# Greasy Patch, Charged Rim: Designing a Binder for a Carrier Domain

The target is a carrier domain-containing protein from Pseudomonadota. Carrier domains ferry reaction intermediates between enzymes on a flexible arm.

The site poses a mixed chemical problem. F38, L41, V44, A45, L57 and V60 offer a nonpolar surface, while K14, D17, K34, D36 and E49 place charges around it. A binder has to satisfy both. Ours is a 78-residue minibinder, whose helices 2 and 4 supply most of the contacts.

Nothing here was measured in a lab: the structures and the effects on binding all come from a prediction model.

Target sequence: MQLNFENLRPQIAKALDIDPADLEPTTILSGNEKWDSFAVLSVVALVTEHTGKQLTLPDVAKLGAVSDLVGLVQKLKGN

Starting binder sequence: SNSVSQKKIKKLLEKLLKEVEEHPEYPPAKIMIKIIKRLLKDEEYFRKNPRRLYRMLEIYAKEVPDSEAAKEIKKLLQ

Predicted complex (target, then binder):
């Protein structure tokens, strides 16, 4: 399965507790009021589920927008 | 009802906190400890995040399914 924005949209929206239809690649993470400890926890779990890799807090701090998260998942999944 | 339900959930959170603190190698442990401690300390935070609290419980029960807390979470969520 291809790990792209549209395939990840439902899980990312669930992590942010928003309607999937409202999610865009440009939706900010850092600075968004929905980007809190619960959202971070859900994102860490999501990345581990798809990649087997465990994000650190510095890794999470670098995520500015949803497209950064999608790119990170793709990068960590690799080959 | 309300106060009894809240008391039951807070007892579960205390058990979960103990389990997670005993397993710092569990990758979400540090984040989860922070959330749980705030949920137990801050009544408004507890009351205004019910859906997200249950989501955290679901994550733990999926990732650590054989633990005592996970078994209680499964009962709660059914």

## 1. P27L + A29M + K34V

What happens when three swaps land together on the binder's helix 2? P27 rests against target Q54, A29 has no steady contact, and K34 only grazes S37.

Prediction: the trio is predicted to boost binding, so all three swaps carry forward. L27 now reaches T56 and L57, while M29 and V34 add no firm contact. Leucine's larger nonpolar side chain plausibly suits L57, but the trial can't separate the three contributions.

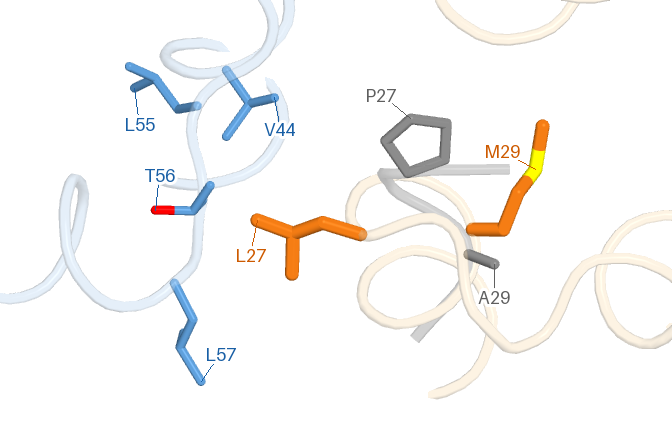
P27L + A29M near target V44, L55, T56 and L57, with the old side chains in gray, the new ones in orange and the target in blue. Here and below, any dashes link polar atoms that lie close in one sampled model; the discussion ignores those that don't recur across predictions.

## 2. L27Y

Would an aromatic ring do more at position 27, near the start of helix 2? L27 currently lies against target T56 and L57.

Prediction: computed binding goes down, and the running best keeps L27. Y27 actually touches more of the target, adding V44 and V60. More contact is not better here, perhaps because the ring is too bulky or its hydroxyl sits poorly among nonpolar neighbors.

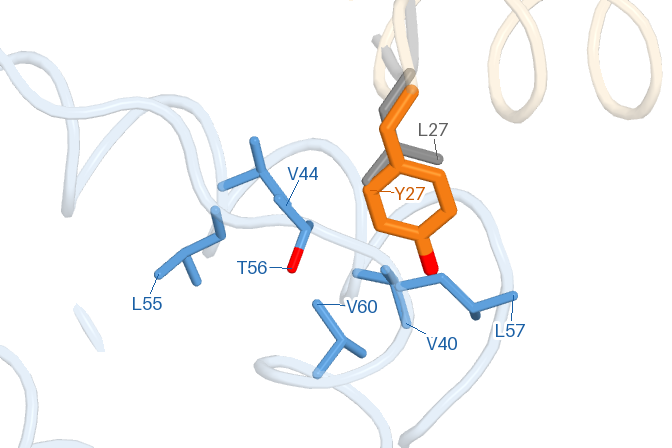
L27Y beside target V40, V44, L55, T56, L57 and V60.

## 3. I35E

Can the middle of helix 2 carry a negative charge? I35 nestles against target S37, F38 and L41.

Prediction: the swap is predicted to destabilize the complex severely, and I35 stays. E35 gains a hydrogen bond to S37 and still touches F38, but contact with L41 is gone. The likely cost is placing a charge where the surroundings are largely nonpolar.

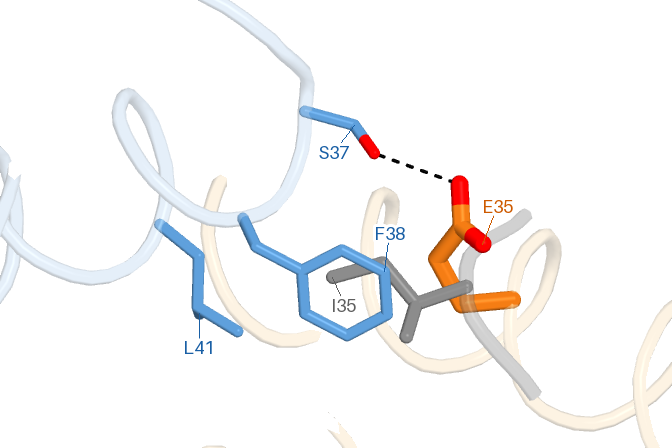
I35E facing target S37, F38 and L41.

## 4. P28D + R52Y + I59L

How does the interface take three swaps across two helices? On helix 2, P28 touches target V44. On helix 4, R52 pairs with D36 and lies over F38, while I59 meets L41 and A45.

Prediction: the predicted effect is strongly negative, and none of the swaps is kept. The model no longer settles on a reliable placement, so there are no new contacts to interpret. Losing the arginine's charge opposite D36 may contribute, but blame can't be assigned within the trio.

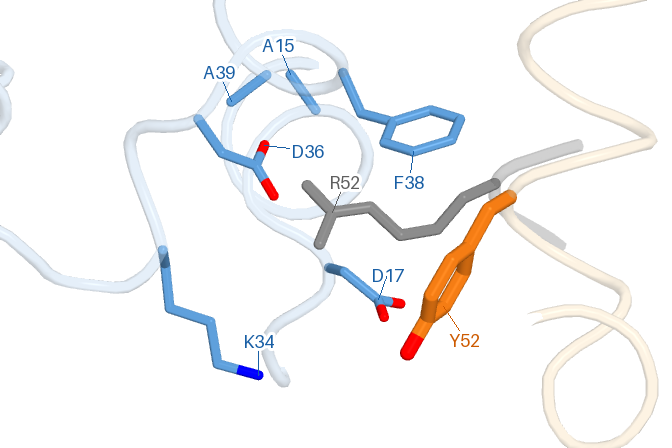
R52Y, laid onto the earlier design's pose, near target A15, D17, K34, D36, F38 and A39.

## 5. R52I

What does R52 contribute by itself? This helix 4 residue forms a salt bridge with target D36 and also covers F38.

Prediction: this single swap is predicted to diminish binding sharply, so R52 remains. The binding pose again becomes unreliable. Isoleucine could offer F38 a nonpolar partner but has no charge to answer D36, which probably explains much of the loss.

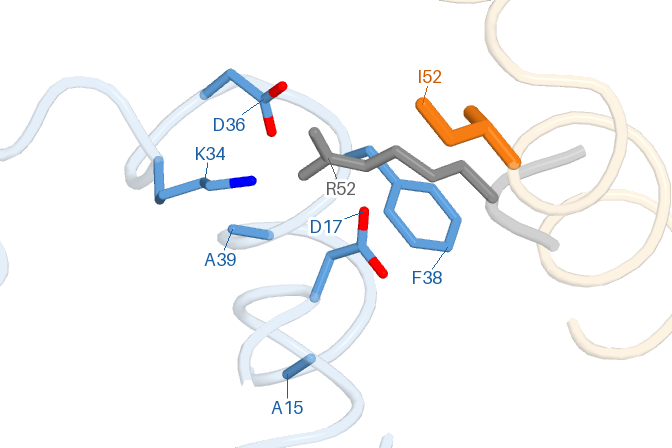
R52I near target A15, D17, K34, D36, F38 and A39.

## 6. V34I + I35V + R55K

Do three conservative swaps leave the interface intact? On helix 2, V34 grazes target S37, and I35 touches S37, F38 and L41. On helix 4, R55 hydrogen-bonds to the backbone of K14 and lies against it, despite their like charges.

Prediction: computed binding goes down, and the running best is unchanged. I34 and V35 keep their predecessors' contacts, but K55 leaves K14 and only brushes S42. R38 also comes to rest on F38. The lost hydrogen bond may matter, though the trial doesn't isolate it.

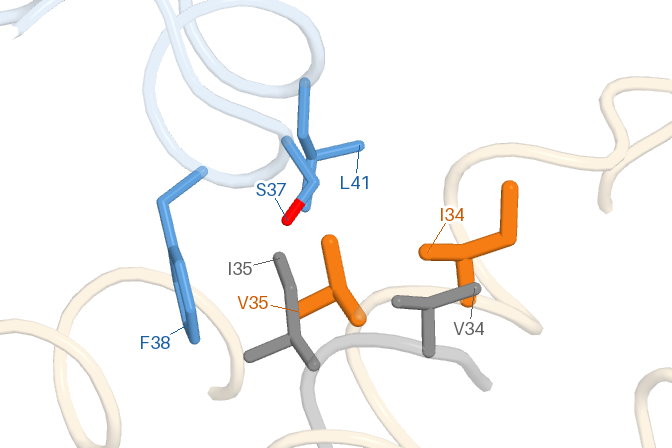
V34I + I35V near target S37, F38 and L41.

## 7. Y45F

Does the hydroxyl of Y45 matter? This helix 3 tyrosine lies against target F38.

Prediction: the swap is predicted to leave binding about where it was, and the running best keeps Y45. F45 makes the same contact with F38. The shared aromatic ring is probably what counts, with the hydroxyl adding little.

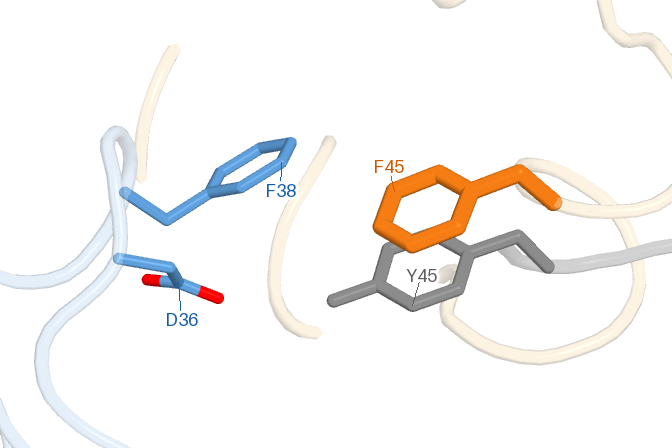
Y45F near target D36 and F38.

## 8. L27F + I35V + L39E

Can helix 2 absorb three swaps along its length? L27 touches target T56 and L57, I35 covers S37, F38 and L41, and L39 rests on F38.

Prediction: the complex is predicted to be heavily destabilized, and all three swaps are dropped. No trustworthy pose emerges. A charged glutamate in place of a leucine that meets F38 is a plausible contributor, but it was never tested alone.

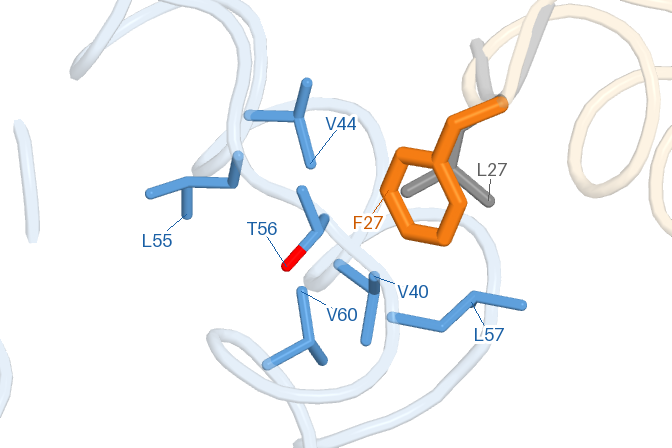
L27F near target V40, V44, L55, T56, L57 and V60.

## 9. Y26S + P28A + V64R

What if two contact residues shrink while a distant one gains charge? Y26, in the loop before helix 2, lies on target Q54. P28 touches V44, and V64, in a later loop, has no steady contact.

Prediction: the predicted effect is positive, and all three swaps carry forward. S26 merely grazes Q54, A28 lightly touches L41, V44 and Q54, and R64 stays clear of the target. The contacts don't explain the gain, which belongs to the set as a whole.

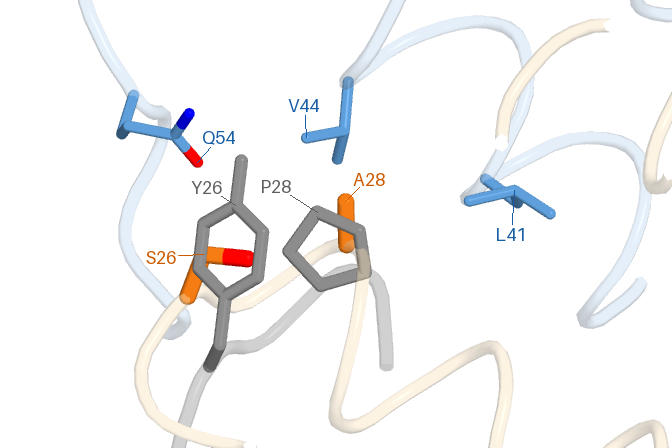
Y26S + P28A near target L41, V44 and Q54.

## 10. S26Y + I31S + I59Y

Does a return to tyrosine at 26 work alongside two polar swaps in the core? S26 grazes target Q54, I31 on helix 2 meets S37, V40 and L41, and I59 on helix 4 meets L41 and A45.

Prediction: computed binding falls steeply, and the running best stands. Y26 regains Q54 and Y59 holds its predecessor's contacts, but S31 hardly reaches its old partners. The salt bridges from R51 to D17 and from K62 to E49 vanish too. Serine is small and polar, a likely poor match for V40 and L41, though the swaps came together.

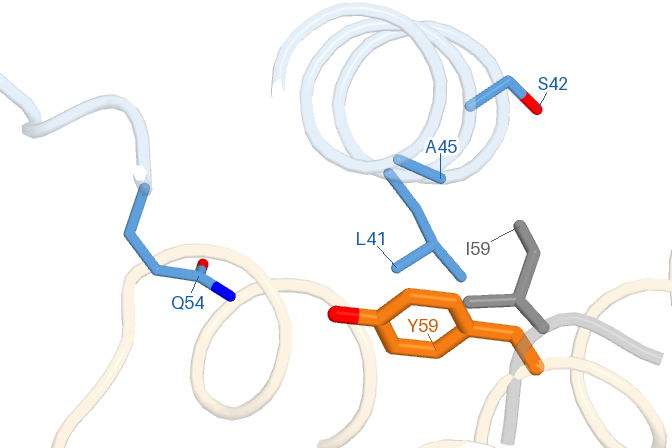
I59Y near target L41, S42, A45 and Q54.

## 11. M32K

Could a long, charged chain replace a long, nonpolar one? M32 on helix 2 lies against target L41.

Prediction: the swap is predicted to diminish binding, so M32 stays. K32 still touches L41, so reach isn't the problem. A positive charge is probably a less comfortable neighbor for leucine than methionine's uncharged chain.

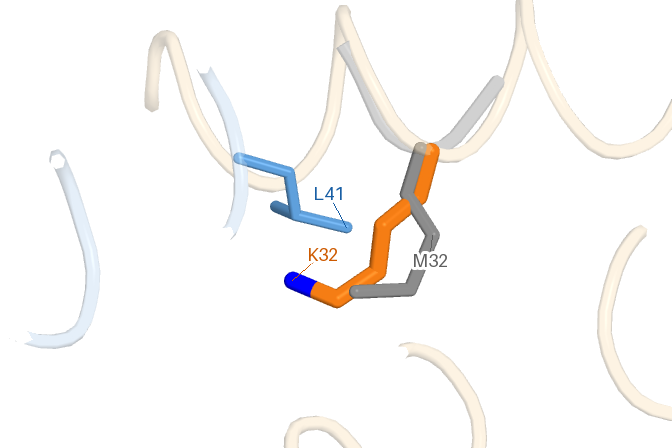
M32K beside target L41.

## 12. Y54L

Can a residue that doesn't touch the target influence binding? Y54 sits on helix 4 without a steady target contact.

Prediction: it can, as Y54L is predicted to boost binding and becomes part of the running best. L54 makes no target contact either, although N49, in the loop before helix 4, now rests on F38. The contacts leave the cause largely open.

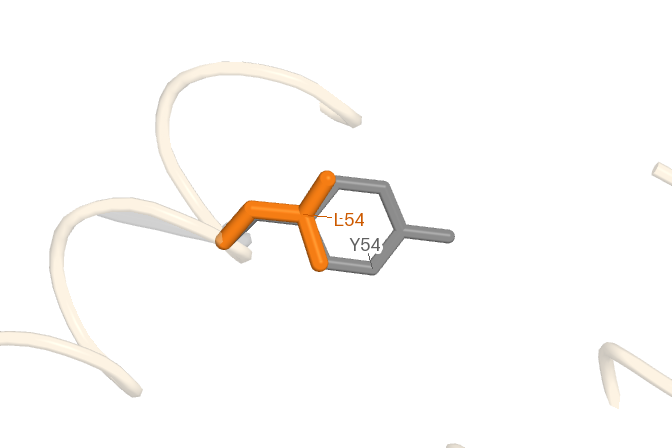
Y54L on helix 4, with no target residue close enough to be drawn.

## 13. Y45F + L53A + R55E

What does reversing the charge at 55 do, alongside two trimmed side chains? Y45 touches target F38, and L53 grazes it. R55 lies against K14, hydrogen-bonds to its backbone, and forms a salt bridge with D17.

Prediction: binding is predicted to hold about level, and the running best stays put. F45 keeps F38, A53 still grazes it, and E55 barely meets K14. L39's contact with F38 and K62's salt bridge with E49 disappear. R51 can still pair with D17, which may soften the loss of R55.

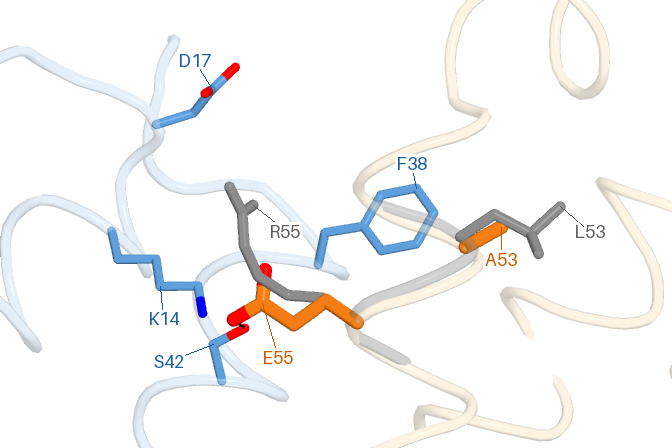
L53A + R55E near target K14, D17, F38 and S42.

## 14. I31W

Is there room for a much larger side chain at 31? I31, on helix 2, touches target S37, V40 and L41.

Prediction: the swap is predicted to destabilize the complex badly, and I31 is retained. W31 keeps every old contact, adds L57, and hydrogen-bonds to the backbone of S37. The contact list looks richer, so the likeliest objection is sheer size.

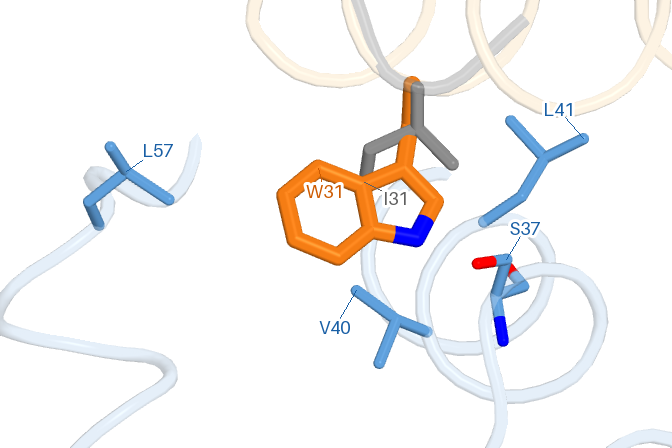
I31W near target S37, V40, L41 and L57.

## 15. K10I + E43P + R55E

Does the charge reversal at 55 fare differently with new companions? K10 on helix 1 and E43 on helix 3 have no steady target contact, while R55 engages both K14 and D17.

Prediction: the predicted effect is negative, and the swaps are set aside. I10 and P43 remain out of contact. E55 lies on K14 and hydrogen-bonds to S42, and R52 gains a hydrogen bond to the backbone of A15, but N49 leaves F38. Losing R55's attraction to D17 may hurt, though proline in a helix is another suspect.

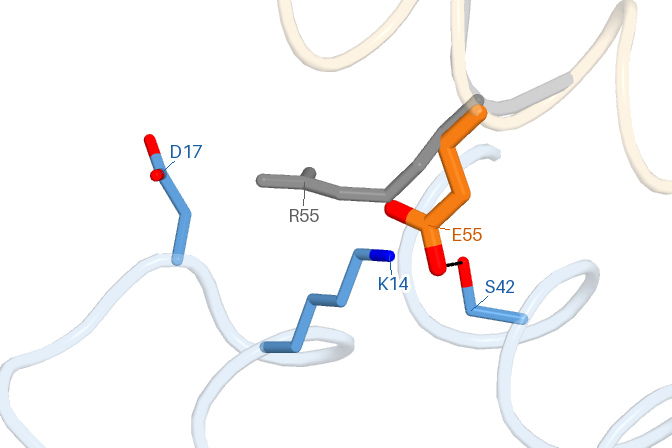
R55E near target K14, D17 and S42.

## 16. A28Q + Y45Q + R55E

Can polar side chains take over at 28 and 45? A28 grazes target L41 and V44, Y45 rests on F38, and R55 serves K14 and D17.

Prediction: computed binding declines, and the running best survives. Q28 makes fuller contact with L41 and V44, but Q45 loses F38 altogether. E55 hydrogen-bonds to S42, and R52 to the backbone of A15, while N49's contact with F38 and K62's salt bridge with E49 are lost. The missing aromatic ring at 45 is a reasonable suspect, not a proven one.

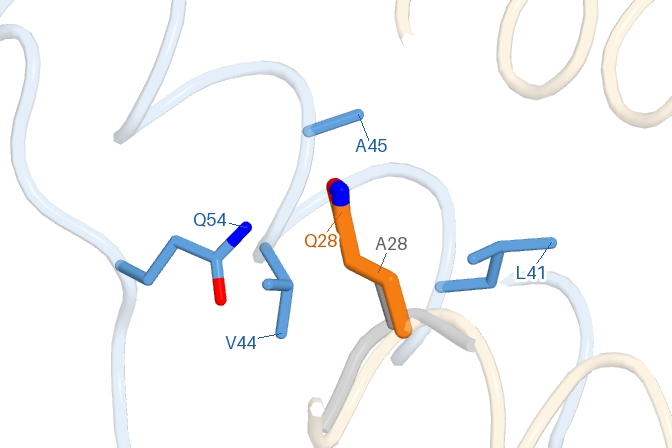
A28Q near target L41, V44, A45 and Q54.

## 17. A28L + R51M + L53P

Would a larger nonpolar residue at 28 offset changes on helix 4? A28 grazes target L41 and V44, R51 forms a salt bridge with D17, and L53 grazes F38.

Prediction: the trio is predicted to diminish binding, and none of it is adopted. L28 covers L41, V44 and A45, yet M51 and P53 have no steady contact. Methionine cannot replace arginine's charge opposite D17, one probable cost among three swaps.

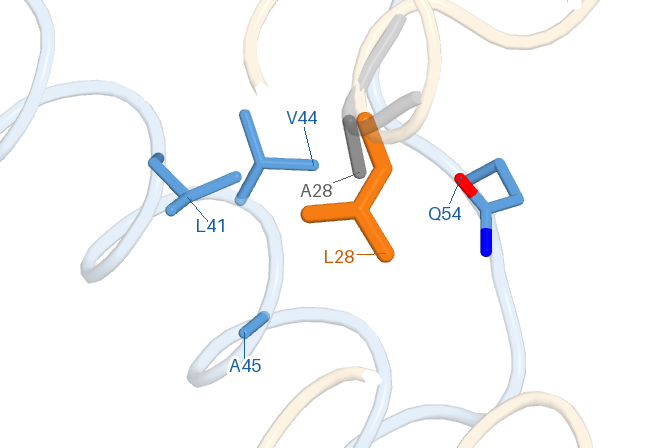
A28L near target L41, V44, A45 and Q54.

## 18. L27Y + I31F + L53H

Do two aromatic rings on helix 2 work together? L27 touches target V44, T56 and L57, I31 covers S37, V40 and L41, and L53 grazes F38.

Prediction: the predicted effect is strongly negative, and the running best is untouched. The model finds no dependable pose, leaving no contacts to read. Crowding from the added rings is possible, but the histidine can't be excluded.

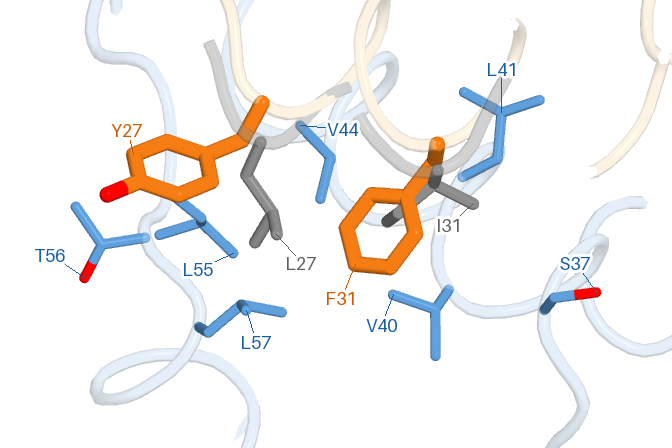
L27Y + I31F near target S37, V40, L41, V44, L55, T56 and L57.

## 19. V20I + L27P + A28P

What if prolines return to 27 and 28? V20 on helix 1 has no steady target contact, L27 lies on target V44, T56 and L57, and A28 grazes L41 and V44.

Prediction: binding is predicted to drop far below the running best, which keeps its leucine and alanine. P27 shifts to Q54, P28 touches V44 and Q54, and I20 remains out of contact. N49 loses F38, and R55 loses K14. Giving up leucine's nonpolar contact with L57 is a likely part of the cost.

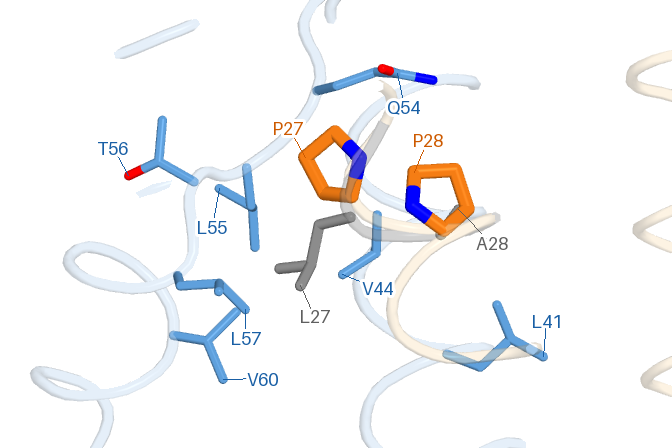
L27P + A28P near target L41, V44, Q54, L55, T56, L57 and V60.

## What this target wants from a binder

The overall best is the design standing after Y54L. It combines P27L, A29M, K34V, Y26S, P28A, V64R and Y54L, and its computed binding is far better than the start's.

Final binder sequence: SNSVSQKKIKKLLEKLLKEVEEHPESLAMKIMIVIIKRLLKDEEYFRKNPRRLLRMLEIYAKERPDSEAAKEIKKLLQ

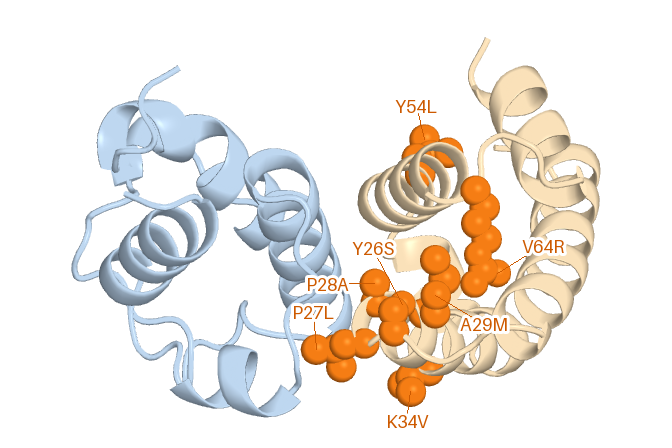
The whole final complex, with the target in pale blue, the binder in pale orange and the side chains changed from the start as orange spheres.

For the nonpolar patch, the predictions favor medium-sized, uncharged side chains along helix 2. Leucine at 27 suits V44, T56 and L57, and tyrosine there does worse alone. Isoleucine at 31 fits S37, V40 and L41, where tryptophan alone fails badly. Keep isoleucine at 35, where glutamate is strongly disfavored, and methionine at 32, where lysine costs binding. An aromatic residue at 45 suits F38, with tyrosine and phenylalanine nearly interchangeable.

At the charged rim, the clearest preference is arginine at 52, which pairs with D36 and covers F38. Arginine at 51 opposite D17 and lysine at 62 opposite E49 make sensible partners, but neither was swapped alone. Position 55 is less settled: glutamate was neutral in one combination and unfavorable in two others.

Small alanine at 28 belongs to the best design, though its own effect was never isolated. Above all, avoid judging a swap by contact count: Y27 and W31 both touch more of the target, yet are predicted to bind worse. Y54L adds the reverse lesson, that a residue away from the interface can still matter.